# Reading an antibody interface with a PadR-like regulator

The surface this antibody Fv covers is mostly helical, with glycines and threonines set beside a tyrosine and an arginine, and a lysine-bearing loop at one edge. It belongs to a PadR-like family transcriptional regulator from Bacillota.

Target sequence: MNELILKKYIPMTETTYYTLLALNEPRHGYAIMQFISELTQKRIQMGTGTLYTMLGRLVEDRLIKIVSQDSVKKVYHITEEGNELIKMEIDRLTHQLENGEQIYGK

Starting design: VH: QVQLVQSGAEVKKPGSSVKVSCKASGYNILDYITEWVRQAPGQGLEWMGIIIPEDDVADYNQRFKGRVTITADESTSTAYMELSSLRSEDTAVYYCARYASLATDYLLLWGQGTLVTVSS VL: DIVMTQTPLSLSVTPGQPASISCRSSQSLLDGDGYTLLHWYLQKPGQSPQLLIYEASNRASGVPDRFSGSGSGTDFTLKISRVEAEDVGVYYCMQMLEEPATFGQGTKLEIK

Folding the sequences together gives this model.
Amino acid sequence: MNELILKKYIPMTETTYYTLLALNEPRHGYAIMQFISELTQKRIQMGTGTLYTMLGRLVEDRLIKIVSQDSVKKVYHITEEGNELIKMEIDRLTHQLENGEQIYGK
Amino acid sequence: QVQLVQSGAEVKKPGSSVKVSCKASGYNILDYITEWVRQAPGQGLEWMGIIIPEDDVADYNQRFKGRVTITADESTSTAYMELSSLRSEDTAVYYCARYASLATDYLLLWGQGTLVTVSS
Amino acid sequence: DIVMTQTPLSLSVTPGQPASISCRSSQSLLDGDGYTLLHWYLQKPGQSPQLLIYEASNRASGVPDRFSGSGSGTDFTLKISRVEAEDVGVYYCMQMLEEPATFGQGTKLEIK
């Protein structure tokens, strides 16, 4: 894993986190927005320009790729590097949760 | 030459509609995000809405609620903005503008503007 | 909506002298990925707006180095180290953090 990518994305923002989760399966942009909104019970509702700008950045950083087999819309999917990164963030969040539970008794 | 060329000036009556075209030359309109901005005489800039042509998804400033429709035609590489139920305060210059890239949100390429005059 | 407030609204400058334009937003323009979504445009007389500064401090291609942007959070500044006749026009700051995107009221720069 590229160390510059690790510094840029760990700790991960919520919007990036849920976007990578949504792209565990191939999805086009509108479906990504719907998936995140439904998964978070409308807590996270991304604006159209914001989502597509973030998708472009994630493609540039090779964390997702375009897997267009459809002549109508671009379809995005997480890469092996992206999967590695999301797993690292999940581990970080797991430790953070464990530390909080230890102190607050949950 | 990479440019956005808009349709010519229009004079309209209150209650009618106008449809302004914005033709992308030198690039594929599907590869970029396009926004629409207007400027009333002597006034500042006002964002109207956005289109992502590859997904045929558009979003609008709520102040125009139901009066604005933004579309794109892939085959002609042209975006359109239609404003209905025109009022005198809709008199303005209307611009289309394109993002610099899919990874950025700043507007790099602007059309020349289209004057729409709404008068009795 | 995020309100963008520019000061001054009008500026008259002797050629060769510096100019400074302030832009203040009603909330932080830092996005979740660490980008500051504040951009500066110049609209010369009779022309479309053109990009000067993106993401608060980066000059667009072809913009002279006498133009600089600075600031973070809610307070931003555009500076012209030595005003030239071709700098006449209206300067706008624009936020892209939230829809609707919003602009400052504009700062009209005139010579003399």

Every structure and outcome here is computed, and none is confirmed by experiment. Residues are numbered sequentially along each chain, without an antibody numbering scheme. Each round modifies the best design so far, called the reference, and only improvements are carried forward.

## Round 1

In predicted binding, is heavy-chain p.Ala103Gly an improvement or a regression from the starting design?

Result: Neither; it performs on par.

In CDR-H3, alanine rests against target Gly56, Arg57 and Glu60. Glycine gives up that packing but keeps the backbone hydrogen bond to Arg57, so the methyl group seems dispensable.

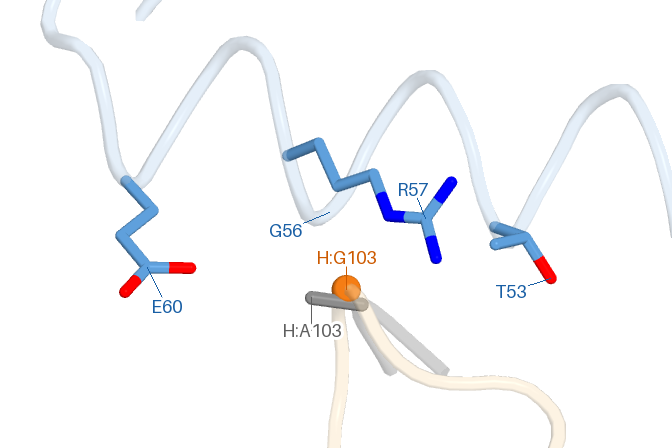
Heavy-chain p.Ala103Gly beside target Gly56, Arg57 and Glu60, with the old side chain gray, the new orange and target residues blue. Here and below, any dashes link polar atoms that lie close in one sampled model; the text counts only contacts that most of the models share.

## Round 2

How would you summarise the binding consequence of heavy-chain p.Leu102Gly?

Result: Essentially unaltered binding is predicted.

This CDR-H3 leucine only grazes target Tyr52, Thr53, Gly56 and Lys74. Glycine still brushes the first three, suggesting that the large side chain contributes little.

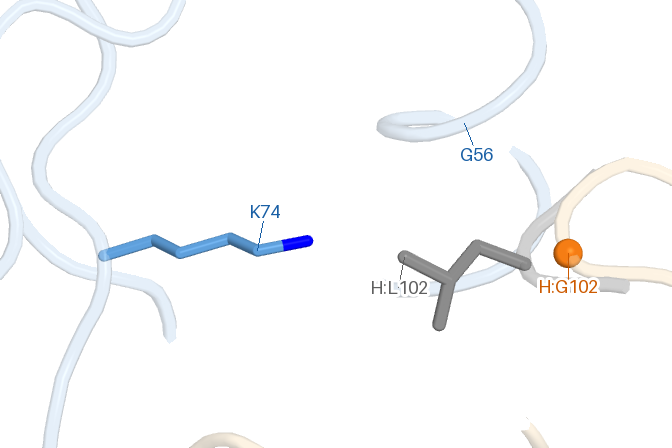
Heavy-chain p.Leu102Gly near target Gly56 and Lys74.

## Round 3

What is the predicted effect on binding of heavy-chain p.Ala103Gly with light-chain p.Glu98Gln?

Result: Neutral.

The glycine again keeps only its backbone bond to target Arg57, while light-chain position 98, in CDR-L3, has no lasting contact as either residue. Light-chain Gly32 gains a backbone hydrogen bond to target Thr13, with no net benefit.

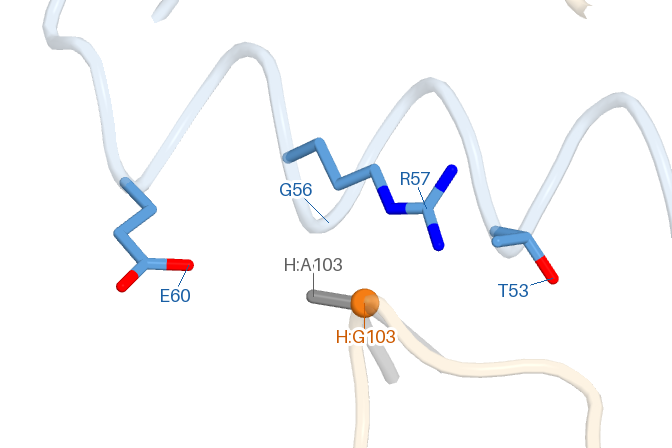
Heavy-chain p.Ala103Gly with target Thr53, Gly56, Arg57 and Glu60.

## Round 4

Does heavy-chain p.Asp59Glu bring about stronger binding?

Result: No; predicted binding matches the reference.

One more methylene turns this CDR-H2 residue's glancing contact with target Thr48 into packing, and light-chain Gly32 again bonds to target Thr13. Added contacts alone do not guarantee a better design.

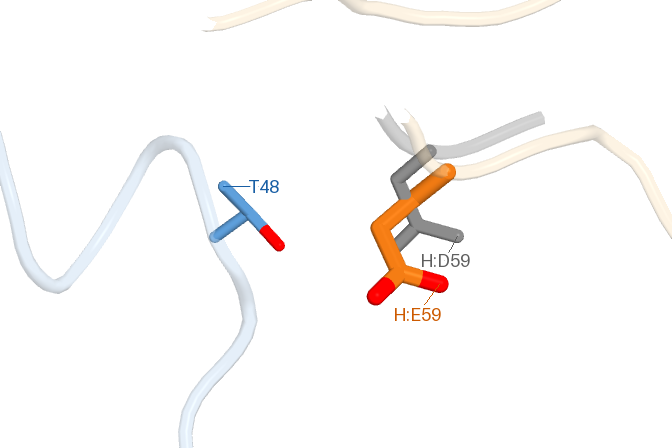
Heavy-chain p.Asp59Glu beside target Thr48.

## Round 5

Is heavy-chain p.Leu102Pro an improvement or a regression in modelled binding?

Result: Neither; it is level with the reference.

Proline skims target Tyr52, Thr53 and Gly56 and loses leucine's faint touch on Lys74. Since flexible glycine and rigid proline both serve, this CDR-H3 position appears permissive.

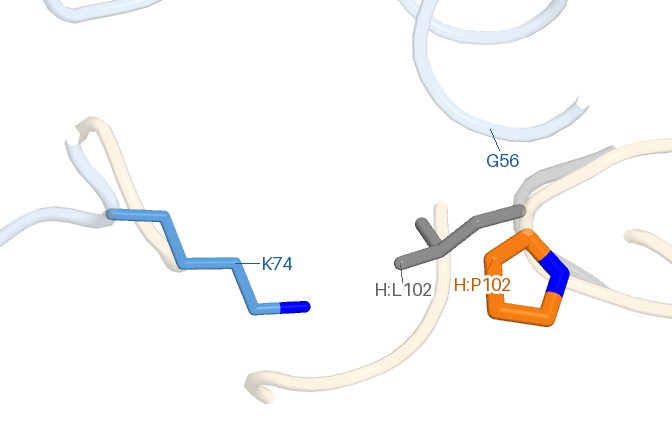
Heavy-chain p.Leu102Pro near target Gly56 and Lys74.

## Round 6

What is the consequence for binding of heavy-chain p.Asp55Thr?

Result: Reduced binding is predicted, so aspartate stays.

This CDR-H2 aspartate hydrogen-bonds to target Tyr52 and lies against both Tyr52 and Lys73. The threonine variant cannot be placed reliably, leaving its contacts unknown. A neutral, branched side chain is plausibly a poor substitute for a carboxylate beside a tyrosine hydroxyl and a lysine.

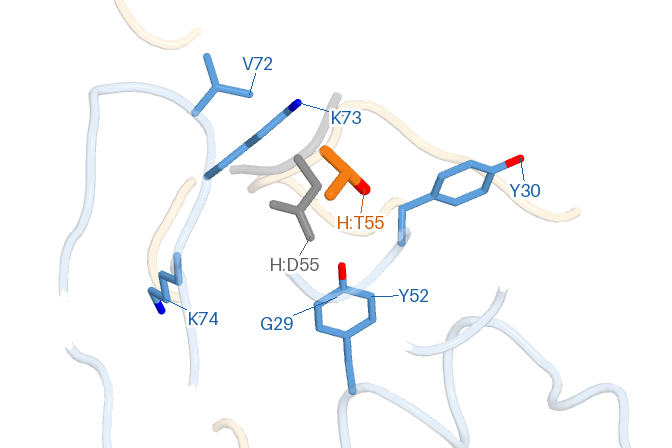
Heavy-chain p.Asp55Thr among target Gly29, Tyr30, Tyr52, Lys73 and Lys74.

## Round 7

How does heavy-chain p.Ile52Val with heavy-chain p.Ala103Ser affect predicted binding?

Result: Positive. Both changes enter the reference.

In CDR-H2, the smaller valine keeps isoleucine's contact with target Tyr52 and lets go of Thr48. In CDR-H3, serine still sits against target Gly56 and Arg57, but hydrogen-bonds to Glu60 in place of alanine's backbone bond to Arg57. A hydroxyl suits a neighbouring carboxylate, although the changes arrive together and neither can take the credit alone.

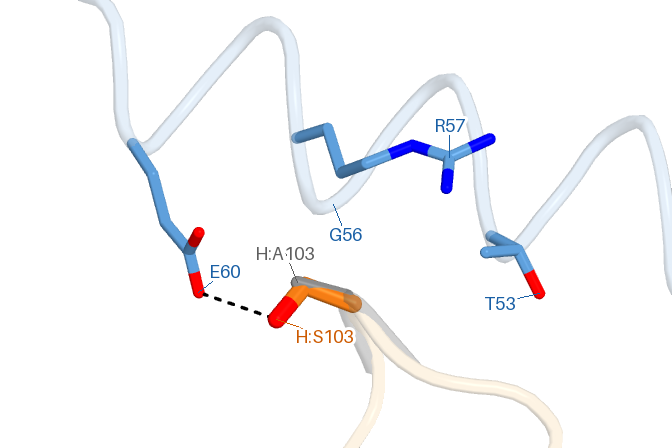
Heavy-chain p.Ala103Ser beside target Gly56, Arg57 and Glu60.

## Round 8

Does heavy-chain p.Ser103Thr strengthen binding?

Result: No; computed binding is about that of the reference.

Threonine preserves the packing with target Gly56 and Arg57 and trades the Glu60 hydrogen bond for a backbone bond to Arg57. The link to Glu60 therefore looks replaceable.

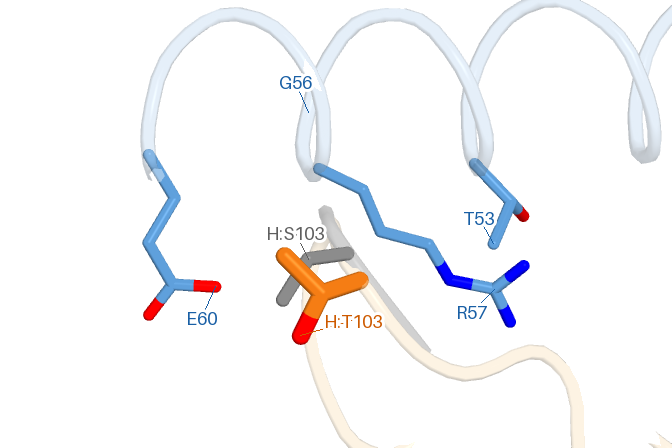
Heavy-chain p.Ser103Thr beside target Gly56, Arg57 and Glu60.

## Round 9

For predicted binding, is light-chain p.Asp33Glu a step forward or back?

Result: Neither; the two perform on par.

In the current reference, this CDR-L1 aspartate forms a salt bridge with target Arg57. Glutamate carries the same charge on a longer arm and makes the same bridge.

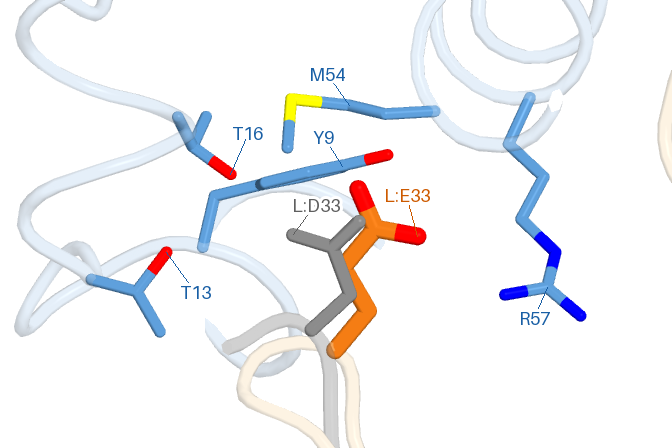
Light-chain p.Asp33Glu near target Thr13, Thr16 and Arg57.

## Round 10

How would you sum up the effect of light-chain p.Asp33Gly?

Result: Binding is expected to be about the same.

The salt bridge to target Arg57 disappears, and glycine only brushes target Lys8, while light-chain Tyr35 settles against that lysine. Either the bridge is worth little or the new packing compensates.

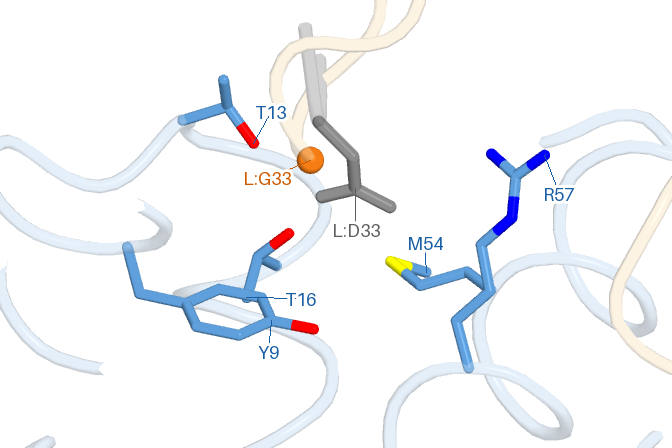
Light-chain p.Asp33Gly near target Thr13, Thr16 and Arg57.

## Round 11

What verdict describes the modelled effect of light-chain p.Glu99Gln on binding?

Result: Neutral.

This CDR-L3 glutamate hydrogen-bonds to the backbone of target Thr48 and Gly49. Glutamine keeps those bonds and the packing against Gly47, though not against Thr48. Hydrogen bonding seems to matter more here than charge.

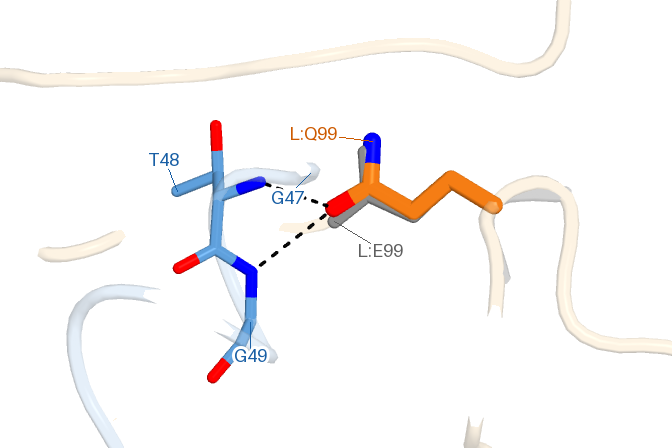
Light-chain p.Glu99Gln beside target Gly47, Thr48 and Gly49.

## Round 12

Does heavy-chain p.Glu54Arg produce stronger binding?

Result: No; predicted binding stays level with the reference.

In CDR-H2, glutamate's salt bridge to target Lys74 gives way to two neighbouring positive charges, and heavy-chain Asp59 loses a hydrogen bond to target Thr48. Arginine does lie along target Val72 and Lys74, which may offset those costs.

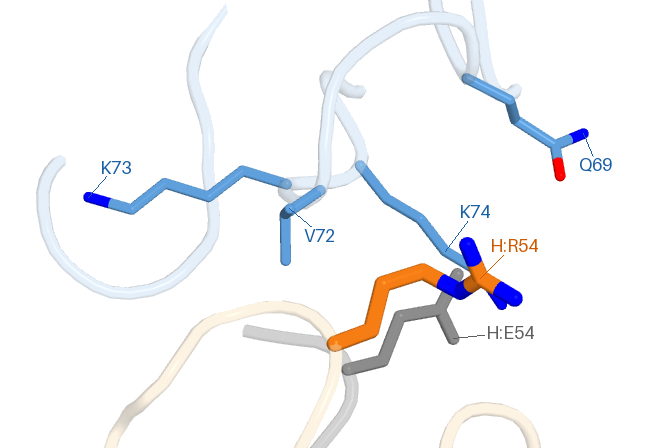
Heavy-chain p.Glu54Arg near target Val72, Lys73 and Lys74.

## Round 13

Is light-chain p.Leu97His an improvement or a regression in computed binding?

Result: Neither; it performs comparably.

This CDR-L3 leucine reaches target Thr50 through a backbone hydrogen bond, whereas histidine makes only a faint contact there. The bond appears to carry little weight.

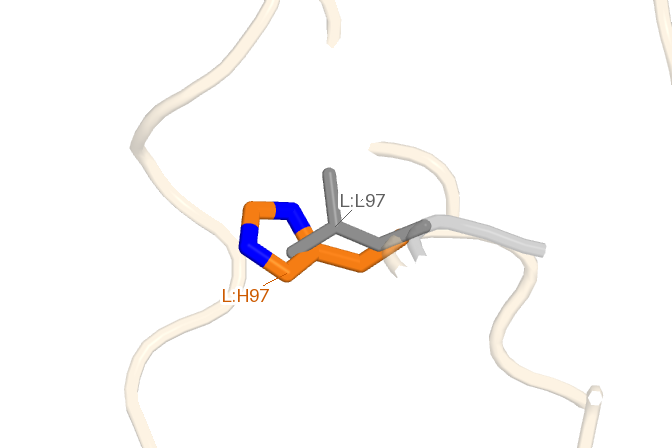
Light-chain p.Leu97His, with no target residue close enough to be drawn.

## Round 14

What does heavy-chain p.Ile50Lys mean for binding?

Result: Greatly reduced binding is predicted, and isoleucine stays.

This CDR-H2 isoleucine presses against target Thr48. With lysine, no dependable arrangement of the complex emerges. One likely explanation is the cost of putting a charge where a nonpolar side chain fits.

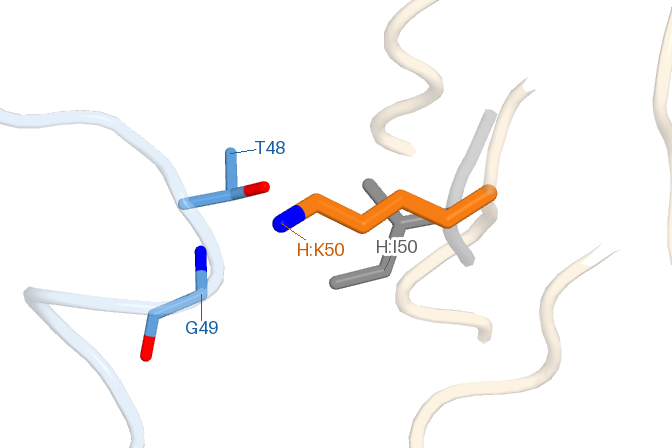
Heavy-chain p.Ile50Lys beside target Thr48 and Gly49.

## Round 15

What is the predicted effect of heavy-chain p.Asp105Met on binding?

Result: Positive. Methionine joins the reference.

The CDR-H3 aspartate scarcely reaches target Thr53, while methionine lies across Gly49, Thr50 and Thr53. A flexible, nonpolar chain probably suits the exposed glycine backbone and threonine methyl groups better than a carboxylate does. The gain comes even though heavy-chain Asp59 loses its hydrogen bond to target Thr48.

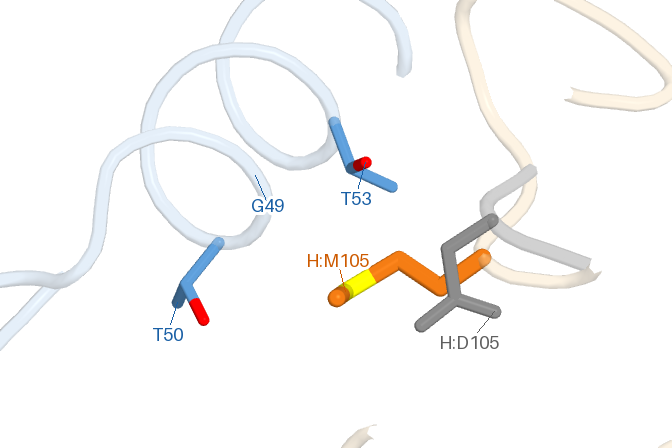
Heavy-chain p.Asp105Met beside target Gly49, Thr50 and Thr53.

## Round 16

Does heavy-chain p.Tyr99Gln give stronger binding than the reference?

Result: No, predicted binding weakens sharply, so tyrosine stays.

This CDR-H3 tyrosine only grazes target Gly49 and Thr53, and glutamine still grazes Thr53, so direct contacts hardly explain the drop. However, heavy-chain Met105 loses its packing against target Thr50, which suggests that the ring helps hold the loop in shape.

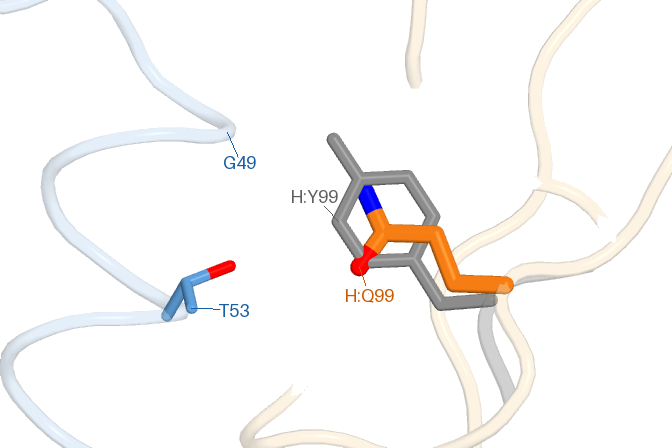
Heavy-chain p.Tyr99Gln near target Gly49 and Thr53.

## Round 17

In predicted binding, is heavy-chain p.Glu54Trp an improvement or a regression?

Result: An improvement, and it becomes the reference.

Like glutamate, tryptophan nestles against target Tyr52 and Lys74 and hydrogen-bonds to Tyr76. It gives up the Lys74 salt bridge and a backbone bond with target Lys73. Its broad ring may cover the tyrosine and the lysine's hydrocarbon stem more fully. Together with the tolerated arginine, this suggests that packing matters more here than charge.

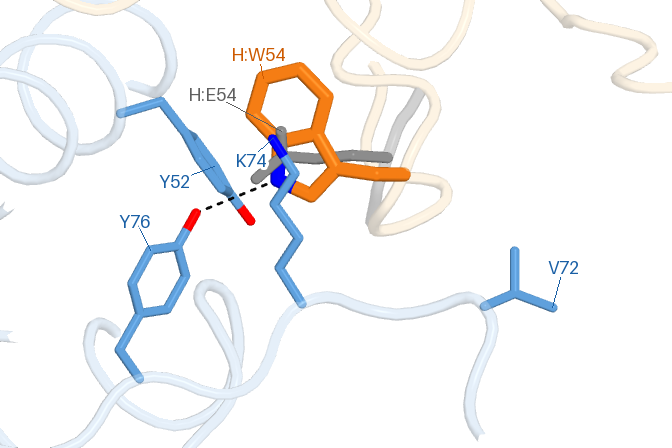
Heavy-chain p.Glu54Trp among target Tyr52, Val72, Lys74 and Tyr76.

## Round 18

What is the binding consequence of heavy-chain p.Ile33Phe with heavy-chain p.Ile50Val?

Result: Much weaker binding is predicted, and neither change is kept.

In the reference, heavy-chain Ile33 in CDR-H1 lightly touches target Tyr52, and heavy-chain Ile50 rests on target Thr48. The variant has no trustworthy placement. Phenylalanine may crowd the site or valine may leave a gap, but the pair does not separate these possibilities.

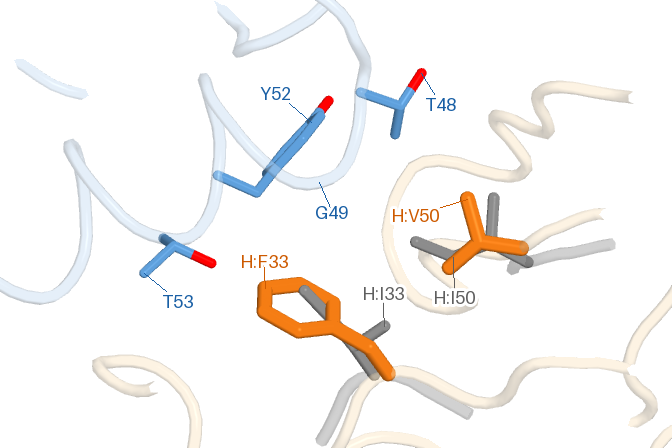
Heavy-chain p.Ile33Phe and p.Ile50Val near target Thr48, Gly49, Tyr52 and Thr53.

## What this target wants from a binder

The best design comes from round 17 and carries heavy-chain p.Ile52Val, p.Glu54Trp, p.Ala103Ser and p.Asp105Met. Its predicted binding is far better than that of the start, and its interface is modelled with moderate confidence.

Final design: VH: QVQLVQSGAEVKKPGSSVKVSCKASGYNILDYITEWVRQAPGQGLEWMGIIVPWDDVADYNQRFKGRVTITADESTSTAYMELSSLRSEDTAVYYCARYASLSTMYLLLWGQGTLVTVSS VL: DIVMTQTPLSLSVTPGQPASISCRSSQSLLDGDGYTLLHWYLQKPGQSPQLLIYEASNRASGVPDRFSGSGSGTDFTLKISRVEAEDVGVYYCMQMLEEPATFGQGTKLEIK

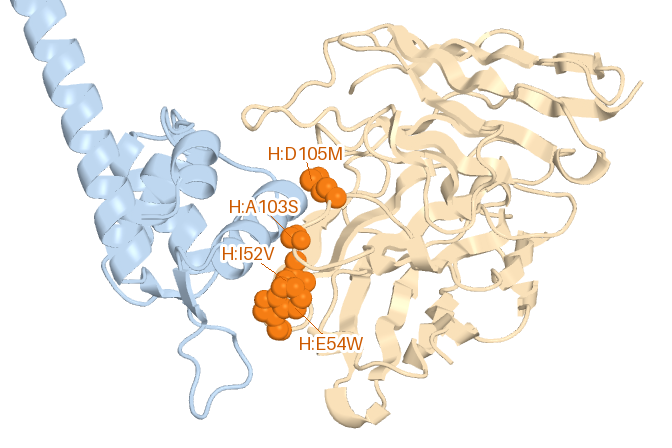
The whole final complex, with the target pale blue, the binder pale orange and side chains that differ from the start as orange spheres.

The predictions favor nonpolar cover for the target helix from Thr48 to Thr53: heavy-chain Ile50 on Thr48, heavy-chain Val52 on Tyr52, and heavy-chain Met105 across Gly49, Thr50 and Thr53, apparently supported by heavy-chain Tyr99. They also favor a large aromatic at heavy-chain position 54, against target Tyr52 and Lys74.

Polar groups surround this patch. Heavy-chain Asp55 hydrogen-bonds to target Tyr52 and the backbone of Gly29 and Lys74. A small residue such as serine or threonine at heavy-chain position 103 fits beside target Arg57, and glutamate or glutamine at light-chain position 99 meets the backbone of target Thr48 and Gly49. Heavy-chain position 102 and light-chain position 33 accept the alternatives tried.

On the heavy chain, the predictions argue against lysine at 50, threonine at 55, glutamine at 99, and phenylalanine at 33 paired with valine at 50. Overall, they favor preserving close packing and the residues behind it over keeping either of the salt bridges tested.